Designing a minibinder against a Mycobacterium tuberculosis mutase

The site on N5-carboxyaminoimidazole ribonucleotide mutase from Mycobacterium tuberculosis poses a problem of mixed chemistry. Nonpolar side chains lie among charged residues and exposed backbone groups, so a binder has to cover greasy surface without stranding polar atoms away from water. The candidate is a largely helical minibinder of 65 residues. All structures and binding effects here are computed, not measured, and may be mistaken.

Target sequence: MTPAGERPRVGVIMGSDSDWPVMADAAAALAEFDIPAEVRVVSAHRTPEAMFSYARGAAERGLEVIIAGAGGAAHLPGMVAAATPLPVIGVPVPLGRLDGLDSLLSIVQMPAGVPVATVSIGGAGNAGLLAVRMLGAANPQLRARIVAFQDRLADVVAAKDAELQRLAGKLTRD

Starting binder sequence: SRRERRIREIEALIEQLPEEVREQLRAEYDANLNYFRSLGPDMSRFLEIFLDSFFNFVKALLRFQ

Modelled complex:
Amino acid sequence: MTPAGERPRVGVIMGSDSDWPVMADAAAALAEFDIPAEVRVVSAHRTPEAMFSYARGAAERGLEVIIAGAGGAAHLPGMVAAATPLPVIGVPVPLGRLDGLDSLLSIVQMPAGVPVATVSIGGAGNAGLLAVRMLGAANPQLRARIVAFQDRLADVVAAKDAELQRLAGKLTRD
Amino acid sequence: SRRERRIREIEALIEQLPEEVREQLRAEYDANLNYFRSLGPDMSRFLEIFLDSFFNFVKALLRFQ
């Protein structure tokens, strides 16, 4: 990767590398908009000082948004949110018997004063898109790109409907 | 103390959980409690945030039964 002008603006963090198959969608969404991002494993249980150091130092390093994924009743997104002035987007990663309900509840049930913007279970792609929208709130060029993305979604839906009509027409012609 | 009361409240709520998830969540609670206690007094704010978060989480989970 070239380092030219690529200081990360968004941090994508997770409690375990086993969360990466889910969290990769956040990185992909950011890359679609050319938003430089860093990807880190930050284990609350094995490297506690690293988690707090990451959260406290993120703004000074130029990060503007943190996307944090966690499975089970892991509190990574909330603890990061408690230790940083940056907006934190929480991604509940499905894990174990509760299929991510424990992850979701652990993230959304933070006490007053500790906000986390929580997406759906497994919703890392939307977390990336939400981060782009946060960056675009005061950036007209980025907002225009967001609008173009939304237009492309409409085209994809129209193409899927057209294919469905084609398939349904074949069935009824027989 | 207020902290000790919250700990006892959480432990009581855990015992109300269905058996199939009770032991998992007890283990997760105990591990997190030990972790946040180990951070020392300068970090006591995070222990309190953890306790409040876990309390809210278990209450919410019990409502979904």

Each mutant is made from the current lead and compared with it, beginning with the starting design. Substitutions are always in the binder.

1. This mutant has tryptophan in place of Glu20, tyrosine in place of Phe36 and threonine in place of Asp52. The old residues, in a loop, helix 2 and helix 3, touch target Arg97, Met79 and Pro111, respectively. Per the model, the set probably makes little difference to affinity. The mutant cannot be placed reliably on the target, so its contacts offer no explanation. The starting design remains the current lead.

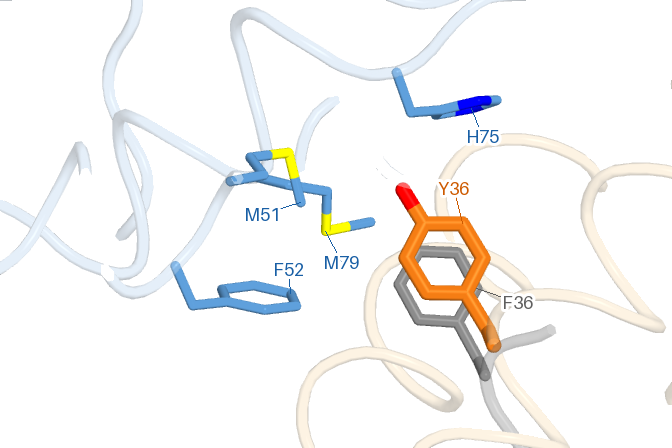
Tyrosine in place of binder Phe36, with the old side chain gray, the new one orange, and target Met51, Phe52, His75 and Met79 blue. Here and below, any dashes link polar atoms that lie close in one sampled model; the discussion ignores those that don't recur across predictions.

2. The substitutions are methionine in place of Leu39, leucine in place of Ile49 and glutamine in place of Phe54. Loop residue Leu39 rests on target Phe52. In helix 3, Ile49 meets target Met79, Pro111 and Val114, while Phe54 grazes target Ala73 and His75. Together, the changes leave predicted affinity about the same and are not kept. The modelled complex is too uncertain to show whether the nonpolar replacements preserve the old packing.

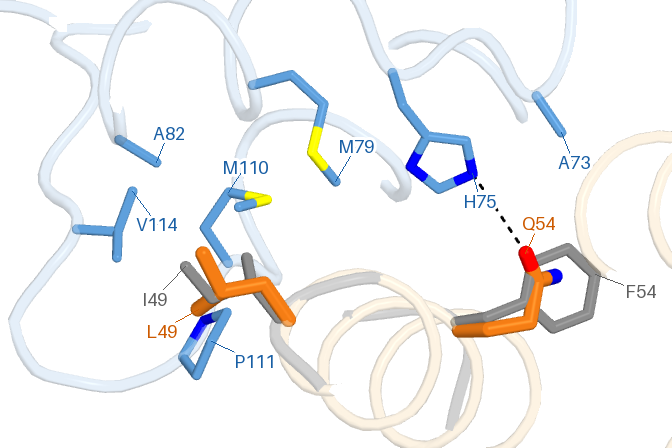
Leucine in place of binder Ile49 and glutamine in place of Phe54, with target residues including His75, Met79, Pro111 and Val114.

3. Here aspartate goes in place of Glu20, glutamine in place of Arg26 and tyrosine in place of Phe55. Glu20 lies against target Arg97; the others, in helices 2 and 3, have no lasting target contact. Grafting these onto the current lead leaves its modelled grip essentially unchanged. The Asp20 backbone hydrogen-bonds to target Arg97, while Gln26 and Tyr55 stay off the interface, which may be why they appear to matter little. None is carried forward.

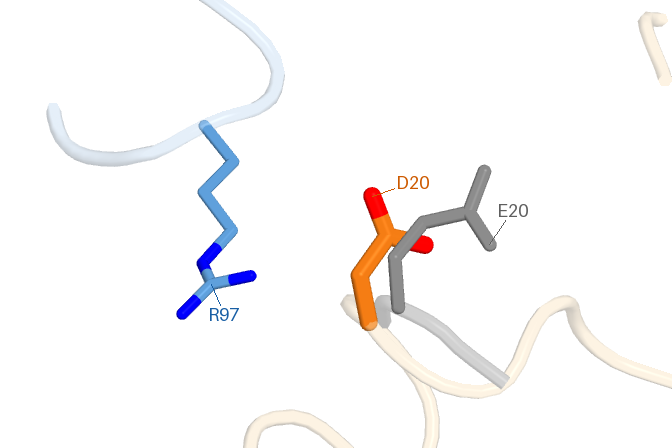
Aspartate in place of binder Glu20, beside target Arg97.

4. Aspartate in place of Phe46 changes a helix 3 residue that sits against target Phe52, Met79, Ala82 and Ala83. With this substitution, predicted binding gets worse, and the current lead stands. No dependable pose emerges. A plausible reason for the loss is that a short carboxylate cannot cover this nonpolar patch and is costly to remove from water.

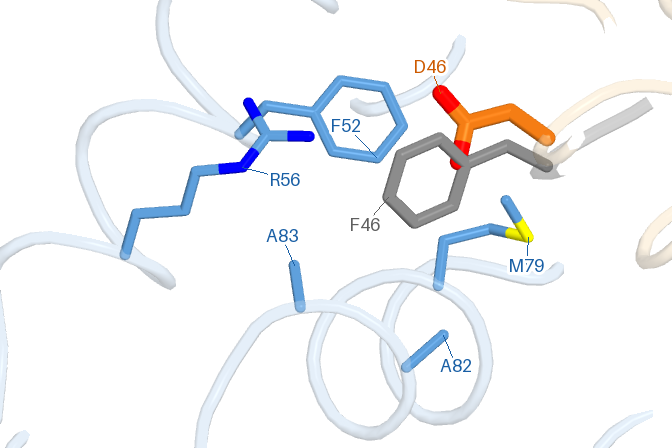
Aspartate in place of binder Phe46, with target Phe52, Arg56, Met79, Ala82 and Ala83.

5. Glutamine in place of Asn56 lengthens a helix 3 amide that touches target Gln109 and hydrogen-bonds to its backbone. Binding holds steady, per the model. Gln56 keeps the packing but loses the hydrogen bond, while binder Ser53 gains one to the same target residue's backbone and leaves target Met110. These exchanges may roughly cancel, and Asn56 is retained.

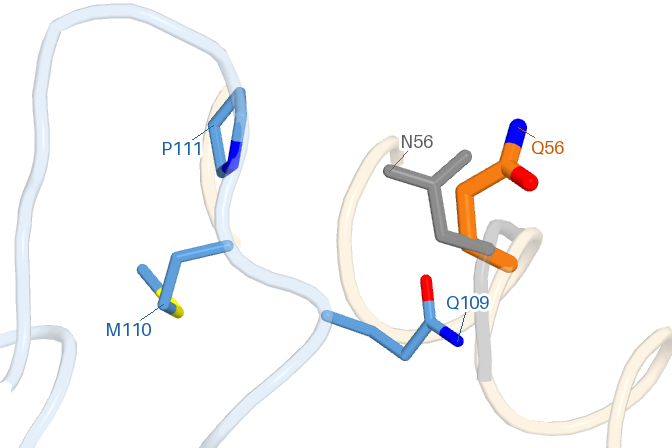
Glutamine in place of binder Asn56, with target Gln109, Met110 and Pro111.

6. Asparagine in place of Phe50 swaps a helix 3 ring lying against target His75 for a small amide. When it is introduced, computed binding stays level. Asn50 touches target Met79, and binder Gln24 and Asn32 gain hydrogen bonds to target Asp102 and His75, respectively. Those polar contacts may make up for the missing ring. The current lead is unchanged.

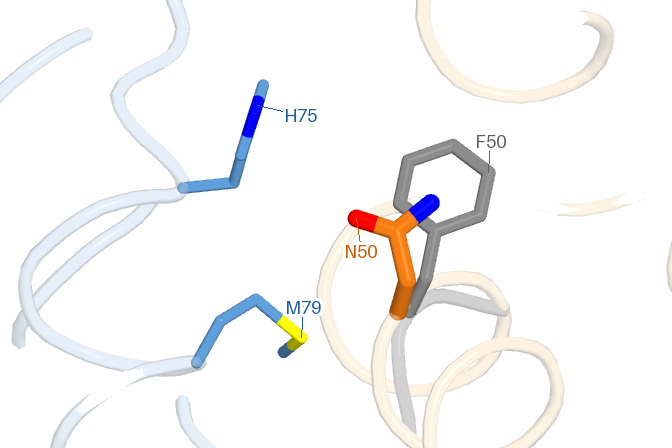
Asparagine in place of binder Phe50, with target His75 and Met79.

7. This mutant carries isoleucine in place of Phe46, the ring that covers target Phe52, Met79, Ala82 and Ala83. Per the model, it lowers affinity, so Phe46 stays. The new contacts cannot be assigned with confidence. Since both aspartate and isoleucine fall short, nonpolar character alone seems insufficient, and the patch may need the reach and flat face of an aromatic ring.

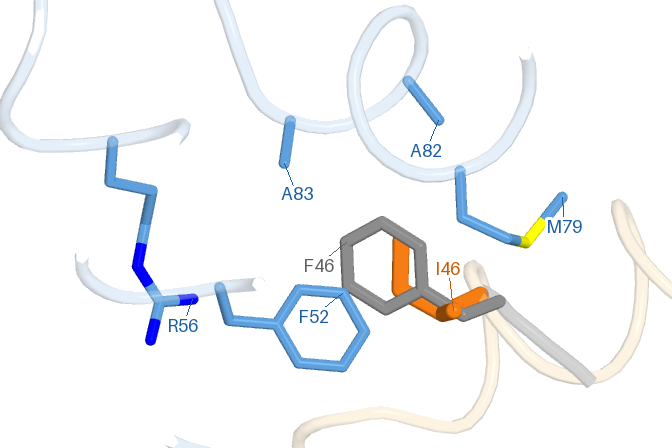
Isoleucine in place of binder Phe46, with target Phe52, Arg56, Met79, Ala82 and Ala83.

8. Tyrosine goes in place of Leu25, a helix 2 residue that only brushes target Ala73. The change increases predicted affinity, and this mutant becomes the current lead. Tyr25 lies against target Ala74 and Asp102 and hydrogen-bonds to the latter. The longer side chain probably spans a gap that leucine leaves open and offers the carboxylate a hydroxyl partner. Contacts shift elsewhere too, with binder Tyr35 now reaching target Glu49 and Phe52.

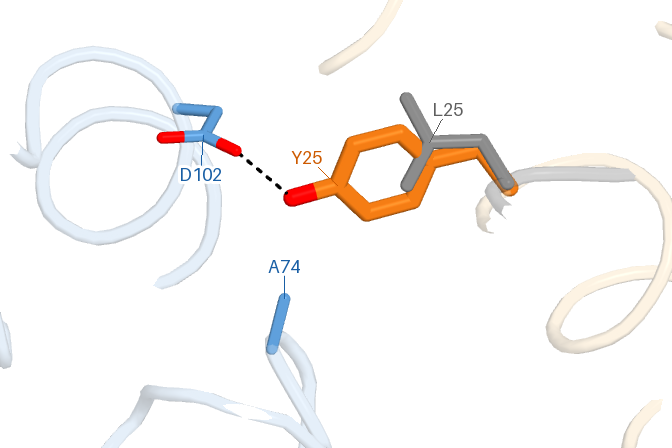
Tyrosine in place of binder Leu25, with target Ala74 and Asp102 and the old binder laid onto the new pose.

9. Valine in place of Asn32 alters a helix 2 residue in marginal contact with target Pro48. Grafting it onto the current lead greatly loosens the modelled grip, and it is discarded. The faint original contact does not explain so large a loss, and the mutant has no trustworthy pose. Valine's branching next to the backbone may suit this helix poorly, or the position may need a polar group.

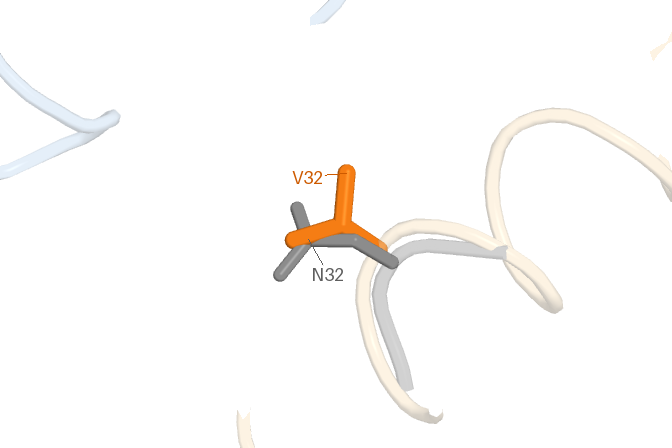
Valine in place of binder Asn32, with the old binder laid onto the new pose and no target residue near enough to draw.

10. Isoleucine in place of Leu39 moves the branch point of the loop side chain resting on target Phe52. In the prediction, binding probably gets worse, so Leu39 stays. Ile39 has no persistent target contact, and binder Tyr35 also loses target Phe52. Branching close to the backbone may hinder the approach to that ring, which would fit the apparent tolerance of methionine within mutant 2.

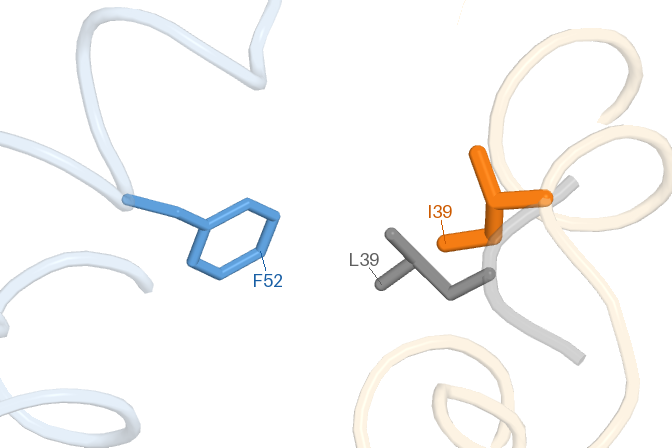
Isoleucine in place of binder Leu39, with target Phe52.

11. This mutant combines aspartate in place of Glu20, tyrosine in place of Phe46 and glutamine in place of Ser53. Glu20 touches target Arg97, Phe46 covers target Phe52, Ala82 and Ala83, and Ser53, in helix 3, meets target Met110. Binding drops, per the model, and the set is rejected. Asp20 forms a salt bridge with target Arg97, and Tyr46 keeps the ring's contacts. Gln53 hydrogen-bonds to the backbone of target His75 and Ser106 and touches His75, Met79 and Met110. Packing lost elsewhere, including binder Val21 against target Leu98, may outweigh these gains, but no single substitution can be blamed.

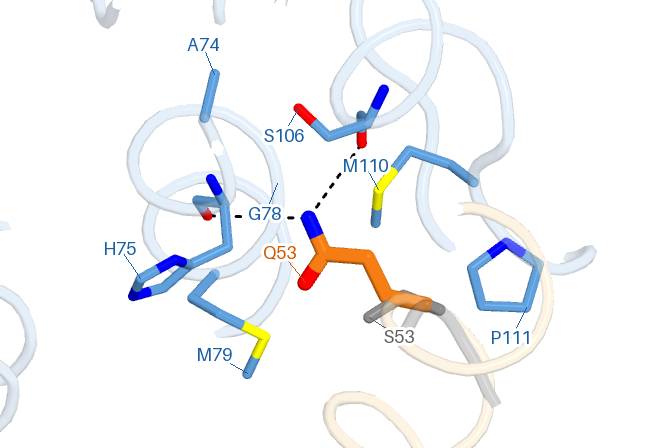
Glutamine in place of binder Ser53, with target residues including His75, Met79, Ser106 and Met110.

12. The substitutions are tyrosine in place of Glu20, tyrosine in place of Ala27 and asparagine in place of Phe54. Glu20 meets target Arg97, Ala27 in helix 2 has no regular partner, and Phe54 now lies against target His75. When they are introduced, predicted binding holds steady. Tyr20 touches target Arg97 and Leu98, Tyr27 reaches target His45, and Asn54 hydrogen-bonds to target His75. However, binder Tyr25 loses its hold on target Asp102, possibly offsetting the additions. The current lead stands.

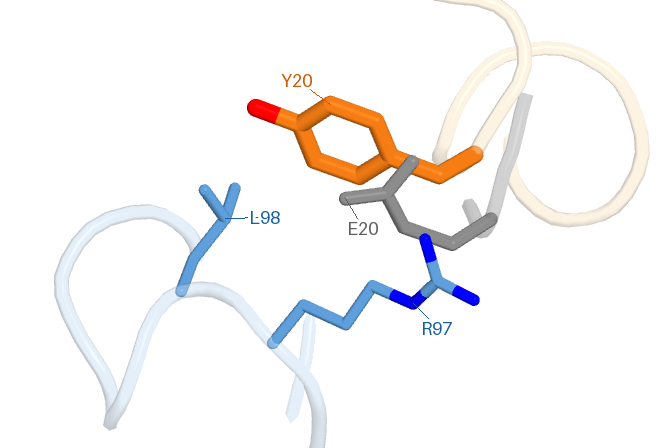
Tyrosine in place of binder Glu20, with target Arg97 and Leu98.

13. Serine goes in place of Arg37, a helix 2 residue with no sustained target contact. Per the model, this boosts affinity, and the mutant becomes the current lead, carrying both Tyr25 and Ser37. The serine does not engage the target either, so the contacts do not explain the gain.

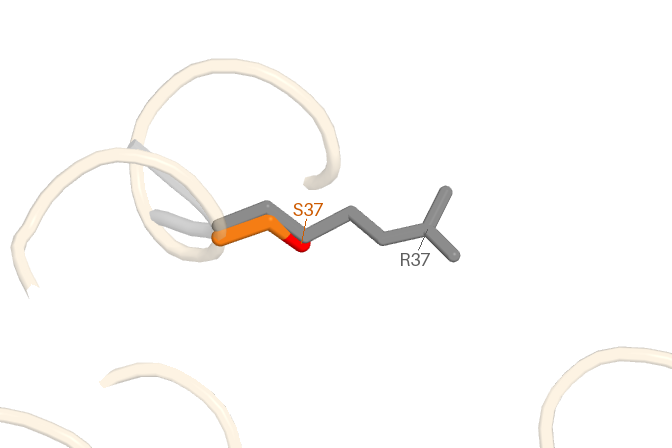
Serine in place of binder Arg37, with no target residue near enough to draw.

14. Aspartate in place of Glu20 now appears alone. In the current lead, Glu20 rests on target Arg97 and hydrogen-bonds to it through the binder backbone. The change slightly decreases predicted affinity and is not kept. Asp20 retains the packing but trades that hydrogen bond for a salt bridge, while binder Arg45 comes near the like-charged target Arg56. An ion pair at the surface may be worth too little to cover those costs. Any penalty seems small, as mutant 3 carries the same substitution without evident loss.

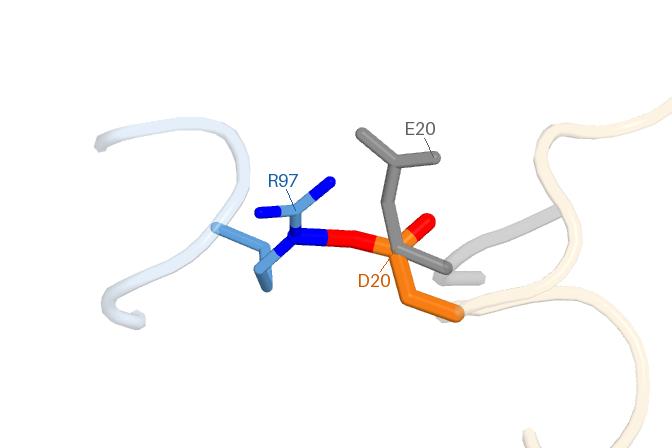
Aspartate in place of binder Glu20, shown with target Arg97.

15. Aspartate in place of Glu28 shortens a helix 2 side chain that hydrogen-bonds to the backbone of target Ala74 and His75 and to the His75 side chain. Grafting it onto the current lead leaves the computed grip much as it is. Asp28 merely skims target His45 and Gly72, but binder Asn32 now touches and hydrogen-bonds to target His75. This neighbor, a helical turn away, may compensate. Glu28 is retained.

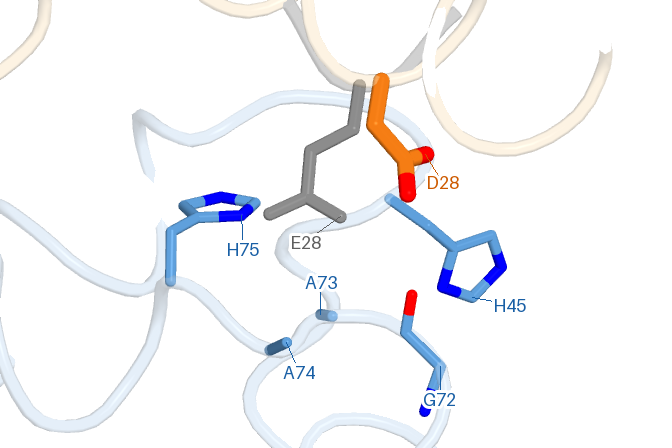
Aspartate in place of binder Glu28, with target His45, Gly72, Ala73, Ala74 and His75.

16. This mutant has isoleucine in place of Ala31, tyrosine in place of Phe46 and tryptophan in place of Ser53. Ala31, in helix 2, hardly reaches target His45 and Pro48, Phe46 covers target Phe52, Ala82 and Ala83, and Ser53 touches target Met110. With this combination, predicted binding gets better, and all three enter the current lead. Ile31 sits against target Arg46 and Pro48, and Tyr46 preserves the old contacts. Trp53 spreads across target Ala74, His75, Ser106 and Met110 and hydrogen-bonds to the Ser106 backbone. The larger residues probably fill spare room, with the indole offering both a broad face and a hydrogen-bond donor, although their separate contributions are unknown.

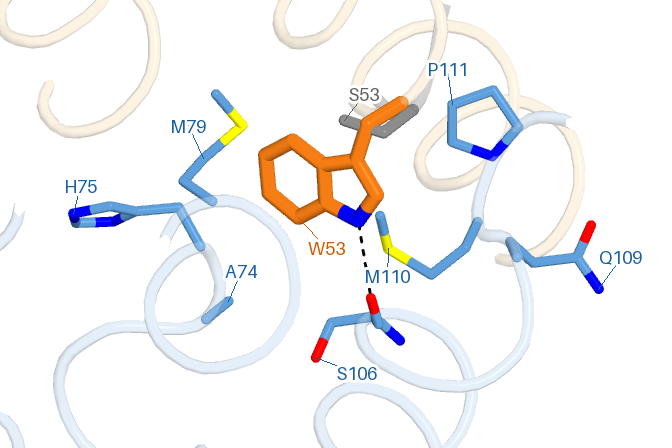
Tryptophan in place of binder Ser53, with target residues including Ala74, His75, Ser106 and Met110.

17. Here tyrosine goes in place of Ile31, phenylalanine in place of Tyr35 and alanine in place of Phe50. Ile31 meets target Arg46 and Pro48, Tyr35 in helix 2 covers target Pro48, Glu49 and Phe52, and Phe50 touches target Met79. Binding drops sharply, per the model, and the current lead stands. Tyr31 touches target His45 and Pro48 and hydrogen-bonds to the His45 backbone, Phe35 keeps the old contacts, and Ala50 scarcely reaches target Met79. Binder Glu28 also loses target Ala73 and Ala74. A cavity at binder position 50 or crowding at 31 could contribute, but neither is isolated, and mutant 6 tolerates losing the Phe50 ring in an earlier setting.

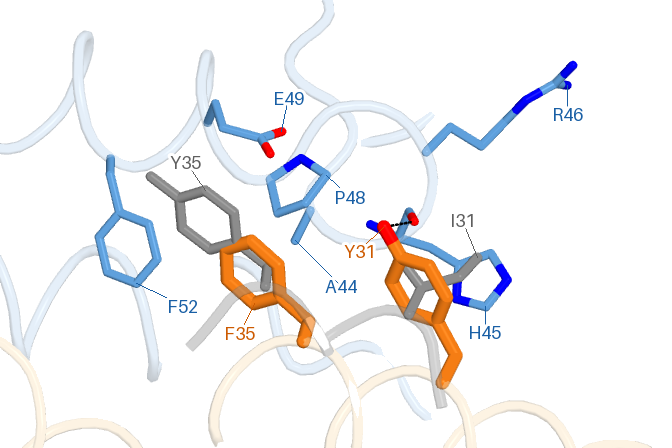
Phenylalanine in place of binder Tyr35 and tyrosine in place of Ile31, with target residues including His45, Arg46, Pro48, Glu49 and Phe52.

The best design overall is mutant 16, which differs from the start by carrying Tyr25, Ile31, Ser37, Tyr46 and Trp53. It is predicted to bind far better than the starting design, and its interface is modelled with moderate confidence.

Final binder sequence: SRRERRIREIEALIEQLPEEVREQYRAEYDINLNYFSSLGPDMSRYLEIFLDWFFNFVKALLRFQ

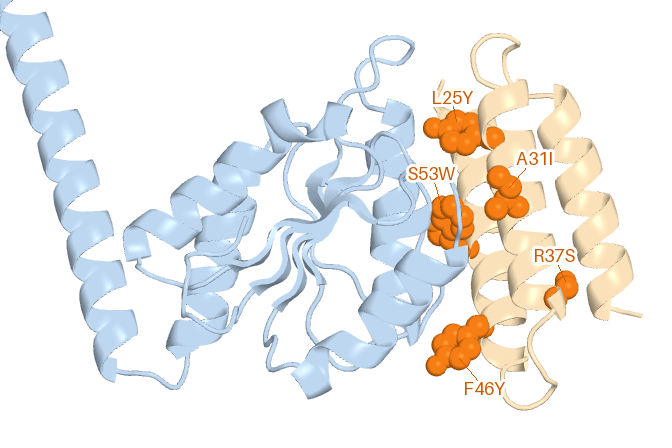
The whole final complex, with the target pale blue, the binder pale orange, and side chains that differ from the start as orange spheres.

Against this target, the predictions favor broad nonpolar packing with well-placed hydrogen bonds. The clearest preferences are an aromatic ring at binder position 46, over target Phe52, Ala82 and Ala83, and tyrosine at binder position 25, bonded to target Asp102. Binder Ile31 and Trp53 are favored as a set with Tyr46, while Ser37 helps for reasons the contacts do not reveal. Binder Tyr35, Phe36, Leu39 and Ile49 cover the region around target Phe52 and Met79. Binder Phe57, Ala60, Leu61 and Phe64 surround target Leu105, though no mutant tests them. Near target His75, a polar partner such as binder Glu28 or Asn32 appears useful.

The predictions disfavor aspartate or isoleucine at binder position 46, valine at 32, probably isoleucine at 39 and, slightly, aspartate at 20. They also strongly disfavor the combination of binder Tyr31, Phe35 and Ala50. Extra hydrogen bonds or salt bridges do not reliably raise predicted affinity, so each is best weighed against the contacts lost elsewhere.